# Minibinder mutations at the surface of an Hsp90 ATPase activator homologue

The site posed a problem of mixed chemistry: methionines, aliphatic residues and aromatic rings lay among charged side chains and polar backbone groups. A binder had to cover the former without leaving the latter cut off from water and unpaired. The target was an Activator of Hsp90 ATPase homologue 1/2-like C-terminal domain-containing protein from the Terrabacteria group. All structures were modeled, and every binding outcome was predicted from them rather than measured.

Target sequence: MSVKIVENNIIFTREFKATAEQIFKAYTDQNLFEKWFHPQGATTEVYESDVQTGGNAFFAIRAPQGTSYTVTQYTEVIQPTLIDYNDYFADKDGNIDQKMAGMHNTIHIEDNDNGVAKLTSVAVLPDPKAAQQLLDMGVEEGMNSTFDNLETLLETL

Starting 67-residue minibinder: MSKYTLEERVIILGDILKDQSDELAKAVEAVKNASPADKKKKTAEALEVLIKFSSSQPMRTVLLQEN

Modelled complex:
């Protein structure tokens, strides 16, 4: 996997032995998403999932250190190549604070020849210093932990 | 990420996000002001709050890494 910073964006790129359709399904099917979309040592529970342009999802990430609840608002979804969305902090009932700005993210998926697909994950941060601080704190290793779960899942499909 | 302790990561990430929540800002300040005897407890409390407000995948992965 590679990681780079462009302005206030932190960009992760990783190849998987899978098709773009399989990776897209892993992001958009709630039963698959629950299996992989968490750091090692955490779990995911999806309460609502409507992954399409204008749709929403609601899920929890649970760890011994704490729990987060997230509402995702999908701004653009193009199967199998693009998932563009904002993540919002939510309470346990799915309520969001409308005064808070969402965290913007984009997932690009493209097939390469020979049964490999490239995933590009773009996260928007407040400024380039925040992006550099994440890099210095080992965000690449943390993201690889989650993408290793995805790799294992894709082997079963 | 051998460069940073959990306390340091909590303070840094907390400062990045503190404008999003008064609860988070207070928890981070409590870590900064804690006595040495209280530092570990205040760090754990701030981490729990910070996880609530870390809806971004990259931030969660940094917070949940092994020390």
């Amino acid at each position: 996997m590679s990681v780079k910073i462009v302005e206030n964006n932190i960009i992760f790129t990783r190849e998987f032995k899978a098709t773009a359709e399989q990776i897209f399904k892993a992001y958009t099917d709630q039963n698959l998403f629950e299996k992989w979309f968490h750091p090692q040592g955490a779990t995911t529970e999806v309460y609502e999932s409507d992954v399409q342009t204008g749709g929403n999802a609601f899920f929890a990430i649970r760890a011994p250190q704490g729990t987060s609840y997230t509402v995702t608002q999908y701004t653009e979804v193009i199967q199998p190549t693009l998932i563009d969305y904002n993540d919002y902090f939510a309470d346990k009932d799915g309520n969001i604070d409308q005064k808070m700005a969402g965290m913007h993210n984009t997932i690009h998926i493209e097939d390469n020849d020979n049964g490999v697909a490239k995933l590009t994950s773009v996260a928007v941060l407040p400024d380039p210093k925040a992006a550099q601080q994440l890099l210095d704190m080992g965000v690449e290793e943390g993201m690889n932990s989650t993408f290793d779960n995805l790799e294992t899942l894709l082997e079963t499909l | 990420m051998s460069k940073y302790t959990l306390e340091e990561r909590v303070i840094i990430l907390g400062d990045i996000l503190k404008d999003q929540s008064d609860e988070l800002a207070k928890a981070v300040e409590a870590v900064k002001n804690a006595s040495p005897a209280d530092k570990k407890k205040k760090t754990a409390e701030a981490l729990e709050v910070l996880i609530k407000f870390s809806s971004s995948q990259p931030m969660r992965t940094v917070l949940l890494q092994e020390n």

Each step mutated the template, meaning the best design so far, and was compared with it. Residues belong to the binder unless marked as the target's.

## Step 1: E48->D

With E48->D in place, the target was predicted to be engaged about as well as by the template. Both acids only grazed target Q65 from helix 3, so shortening the side chain probably sacrificed little. The template was retained.

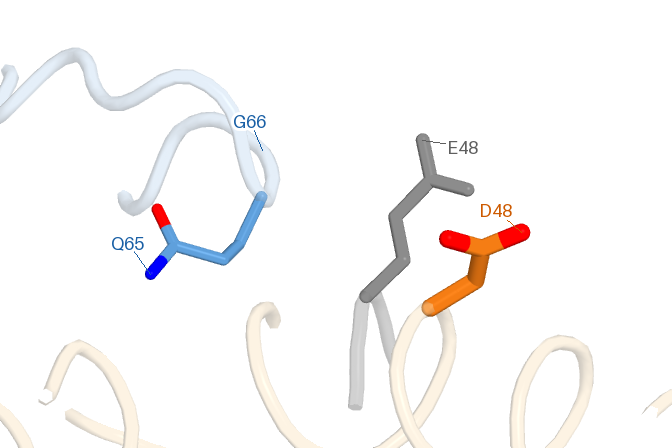
E48->D beside target Q65 and G66, with the old side chain gray, the new one orange and target residues blue. Each close-up shows one of several predicted models, with close polar atoms joined by dashes; a bond that most other predictions lack is treated as absent in the text.

## Step 2: R9->M and L64->F

The predicted binding outlook for R9->M with L64->F was neutral. In helix 1, methionine lay against target M137 as arginine had. In the C-terminal loop, F64 kept leucine's contacts with target P39, A63 and Q65, adding target I61 and a backbone hydrogen bond to target Q65. Losses elsewhere may have offset these gains, and neither mutation was kept.

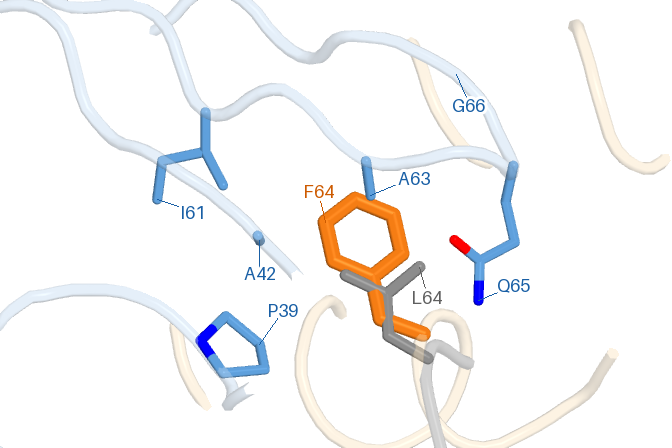
L64->F among target P39, I61, A63 and Q65.

## Step 3: Q20->M and T61->H

Where Q20->M and T61->H were made, predicted affinity fell sharply, and the pair was dropped. Q20 in helix 1 had contacted target M100, and T61 in helix 4 had rested against target G142 and M143. The variant could not be placed reliably, leaving no contacts to interpret. Crowding by the larger histidine was one possible cause.

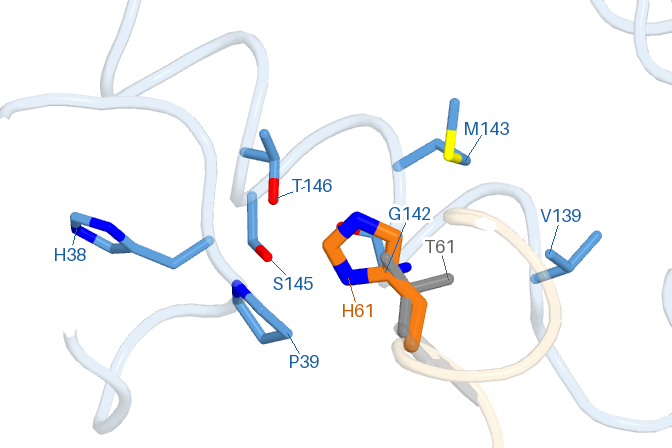
T61->H near target G142, M143 and T146.

## Step 4: L64->R

With L64->R in place, modeled engagement roughly matched that of the template, which stayed. Arginine gave up target P39 and A63 and only brushed target Q65, while Q57 gained a hydrogen bond to target T146. Nonpolar contact at position 64 thus appeared dispensable.

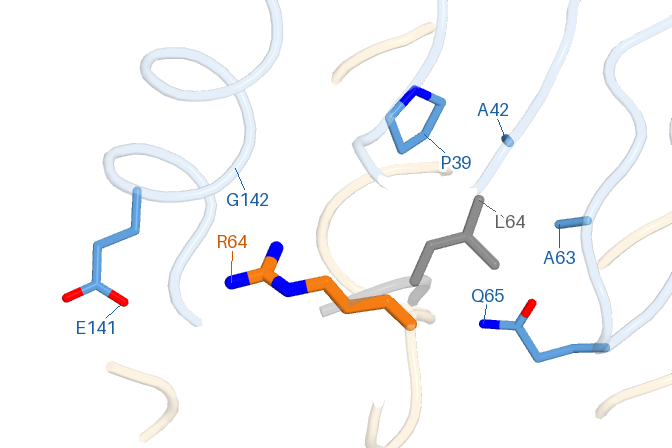
L64->R near target P39, A63 and Q65.

## Step 5: Y4->Q and I12->L

For Y4->Q with I12->L, the computed binding outlook was negative. Both positions still met target M137, but loop residue 4 lost target D136 and helix 1 residue 12 lost target Q133. The backbone hydrogen bond from M1 to target E141 also disappeared. Thinner coverage of this helical patch was a plausible cause, and both mutations were discarded.

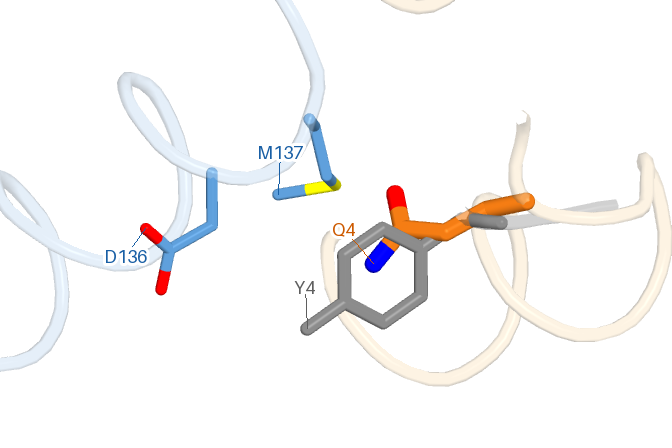
Y4->Q beside target D136 and M137.

## Step 6: F53->Y

Where F53->Y was made, predicted affinity climbed, and the variant became the template. This helix 3 ring stayed against target F89 and now also reached target M100. Nearby, K52 gained contact with target F89, and S55 formed a hydrogen bond to the backbone of target D87. The added hydroxyl may have extended the ring's reach while preserving its aromatic contact.

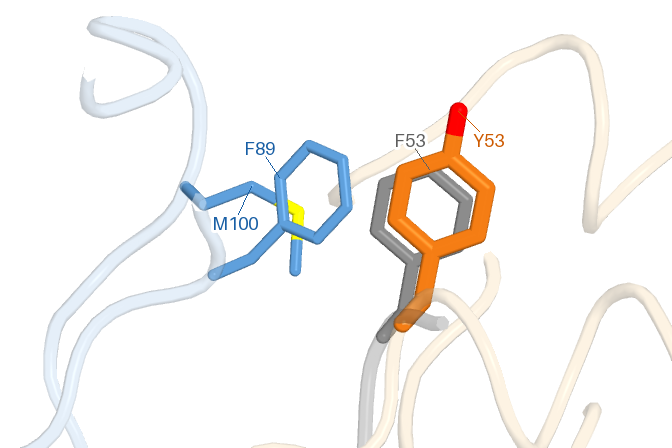
F53->Y beside target F89 and M100.

## Step 7: K52->V and P58->D

With K52->V and P58->D in place, the target was predicted to be engaged far worse than by the template, which was retained. In helix 3, valine nearly lost lysine's contact with target F89. In helix 4, proline had nestled against target F12 and M143, whereas aspartate only skimmed them and their nonpolar neighbors. Burying a charge there was probably costly, although neither mutation was tested alone.

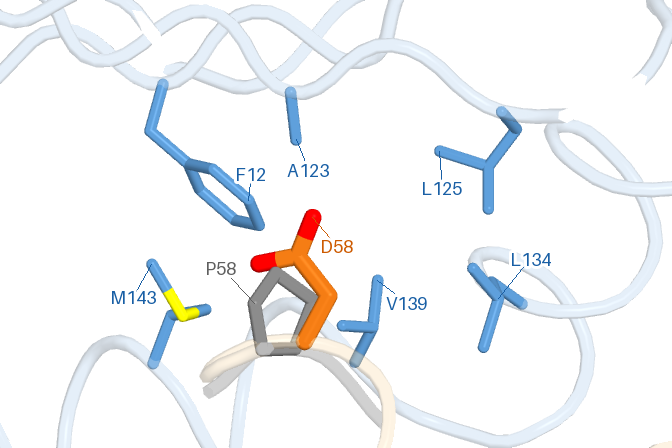
P58->D among target F12, A123, L125, L134, V139 and M143.

## Step 8: M1->S and L13->I

The modeled binding outlook for M1->S with L13->I was positive, and both were carried forward. The N-terminal residue lost its faint contact with target E141. In helix 1, I13 touched target L134 as well as leucine's partner, target M137. A closer nonpolar fit was possible, but either mutation could have supplied the gain.

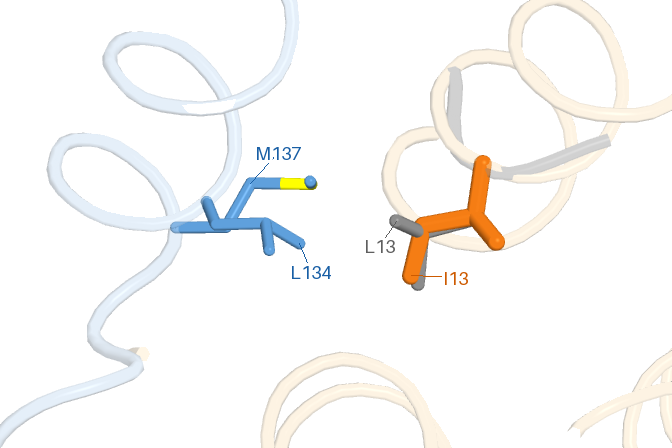
L13->I beside target L134 and M137.

## Step 9: Y4->F and I13->L

Where Y4->F and I13->L were made, predicted affinity was preserved, and the template stood. F4 kept target D136 and M137, suggesting that the hydroxyl mattered little. The restored leucine held both target L134 and M137, so that reach was not unique to isoleucine.

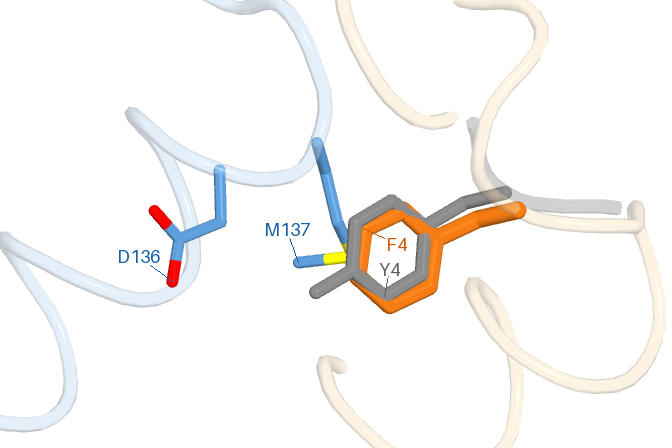
Y4->F beside target D136 and M137.

## Step 10: Q20->I and Y53->S

With Q20->I and Y53->S in place, computed engagement was worse than the template's, and neither was adopted. I20 maintained the contact with target M100. S53, however, lost target M100 and scarcely reached target F89, which K52 also released. Removal of the aromatic ring seemed the likelier cause.

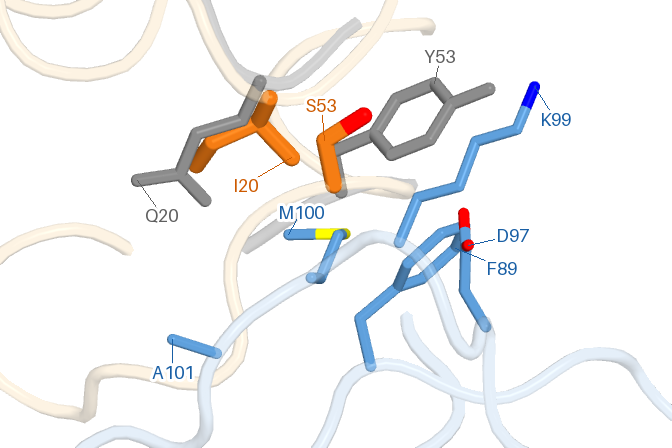
Q20->I and Y53->S near target F89, K99 and M100.

## Step 11: Q57->I

The predicted binding outlook for Q57->I was negative, so glutamine stayed. Both side chains met target F37 and M143 from helix 4, and the contacts did not explain the decline. Glutamine's polar amide or unbranched stem may have suited the space better.

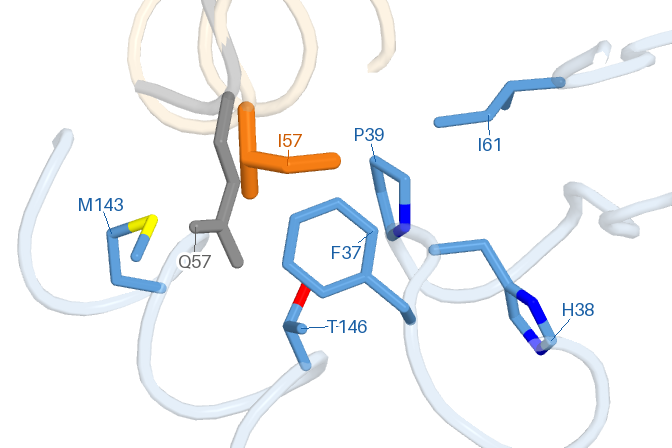
Q57->I near target F37, M143 and T146.

## Step 12: I12->V

Where I12->V was made, modeled affinity held steady. The smaller side chain still spanned target Q133 and M137, apparently supplying enough nonpolar surface. The template was unchanged.

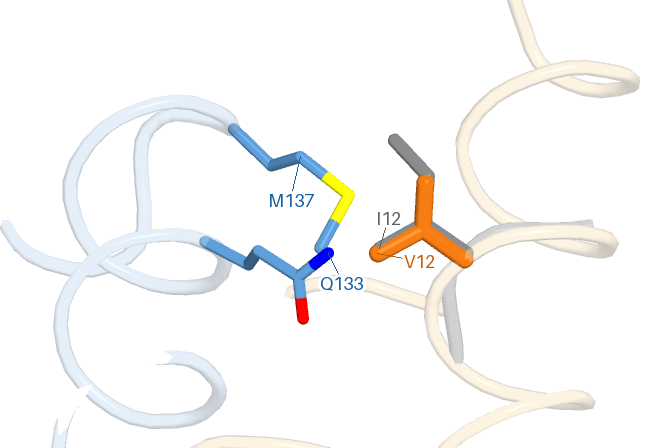
I12->V beside target Q133 and M137.

## Step 13: E48->D and Q57->K

With E48->D and Q57->K in place, predicted engagement was far worse than the template's, and the pair was dropped. Residue 48 remained at the fringe, near target Q65. K57 kept target F37 and M143 and added target T146. Because E48->D alone had been neutral on an earlier template, suspicion fell on lysine, which brought a charge into largely nonpolar surroundings.

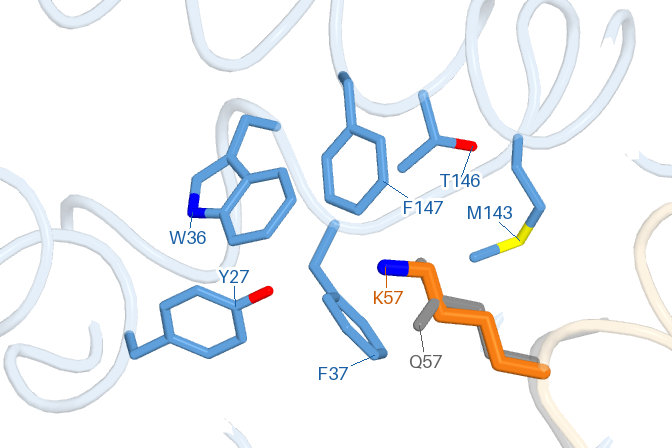
Q57->K among target W36, F37, M143, T146 and F147.

## Step 14: L17->M and S21->N

For L17->M with S21->N, the computed binding outlook was positive, and both entered the template. Residue 17 in helix 1 had no persistent target contact before or after, and loop residue 21 gained only a glancing one with target M100. Elsewhere, T61 formed a hydrogen bond to the backbone of target G142, and V62 met target L134. The benefit may have been indirect, but each contact had also appeared in a neutral variant, leaving the cause uncertain.

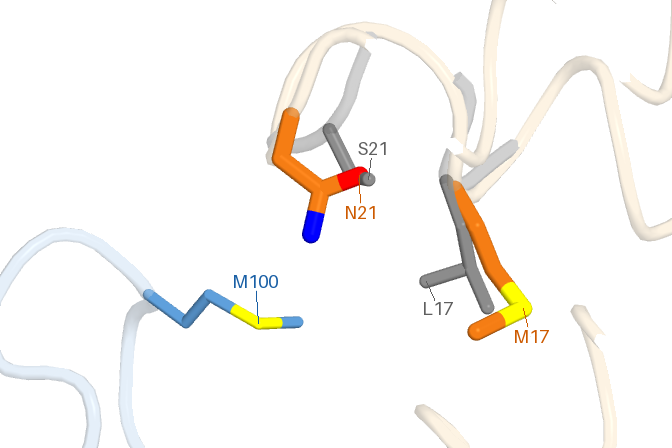
S21->N and L17->M with target M100.

## Step 15: Y4->F and E48->L

Where Y4->F and E48->L were made, expected affinity was essentially unchanged, and neither was kept. F4 again covered target D136 and M137 as tyrosine had. L48, like glutamate, only skirted target Q65 and G66, suggesting little need for a charge there.

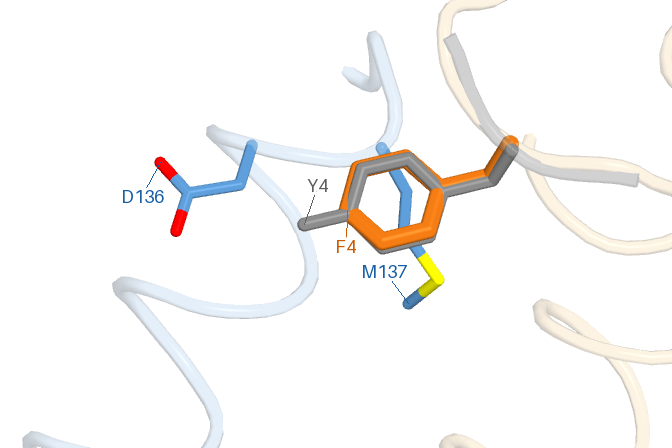
Y4->F next to target D136 and M137.

## Step 16: I51->S

With I51->S in place, modeled engagement fell far below that of the template, which stayed. Isoleucine in helix 3 had lain along target Q65, G66 and T67, whereas serine met only target S68. S55 also lost its hydrogen bond to the backbone of target D87. A new salt bridge between R60 and target D87 did not compensate, suggesting that this stretch needed a substantial nonpolar cover.

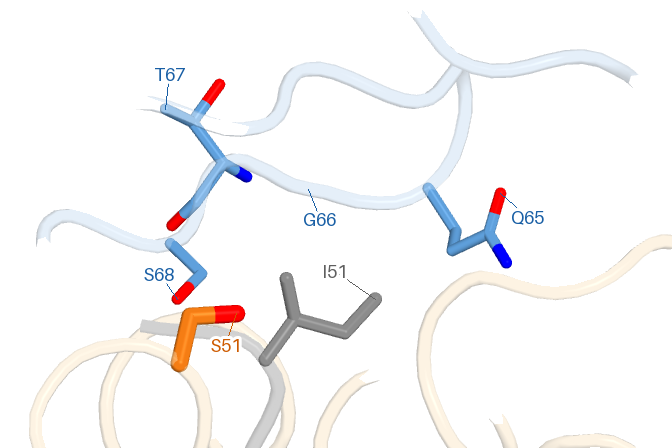
I51->S along target Q65, G66, T67 and S68.

## Step 17: I12->M and P58->Y

The predicted binding outlook for I12->M with P58->Y was neutral, and the template was retained. M12 preserved the contacts with target Q133 and M137. Y58 kept proline's partners, target F12 and A123, added target I10, V139 and M143, and hydrogen-bonded to target S121. The pocket apparently had room for a ring, although the extra contacts brought no net gain.

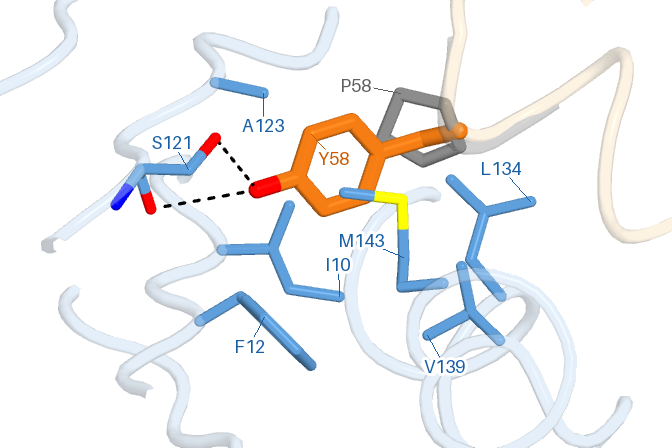
P58->Y among target I10, F12, S121, A123, V139 and M143.

## The design with M1->S, L13->I, L17->M, S21->N and F53->Y

The template from step 14 was the best design overall. It was predicted to bind far better than the start, with a confidently modeled interface.

Final sequence: SSKYTLEERVIIIGDIMKDQNDELAKAVEAVKNASPADKKKKTAEALEVLIKYSSSQPMRTVLLQEN

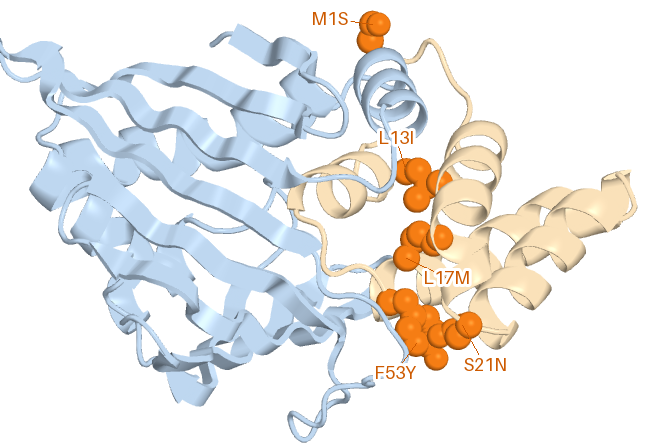
The final complex, with the target pale blue, the binder pale orange and side chains differing from the start as orange spheres.

The predictions favored a bulky nonpolar residue at position 51 along target Q65 to T67, tyrosine at 53 against target F89 and M100, and glutamine at 57 beside target F37 and M143. Position 58 accepted proline or tyrosine near target F12. An aromatic ring at 4 and nonpolar side chains at 12 and 13 covered the patch around target M137, while binder S55, T61 and Q65 hydrogen-bonded to the target backbone. Positions 48 and 64 tolerated varied chemistry.

The predictions argued against serine at 51 and isoleucine at 57. On the less direct evidence of paired mutations, they also disfavored removing the rings at 4 or 53, histidine at 61, and burying a charge with lysine at 57 or aspartate at 58.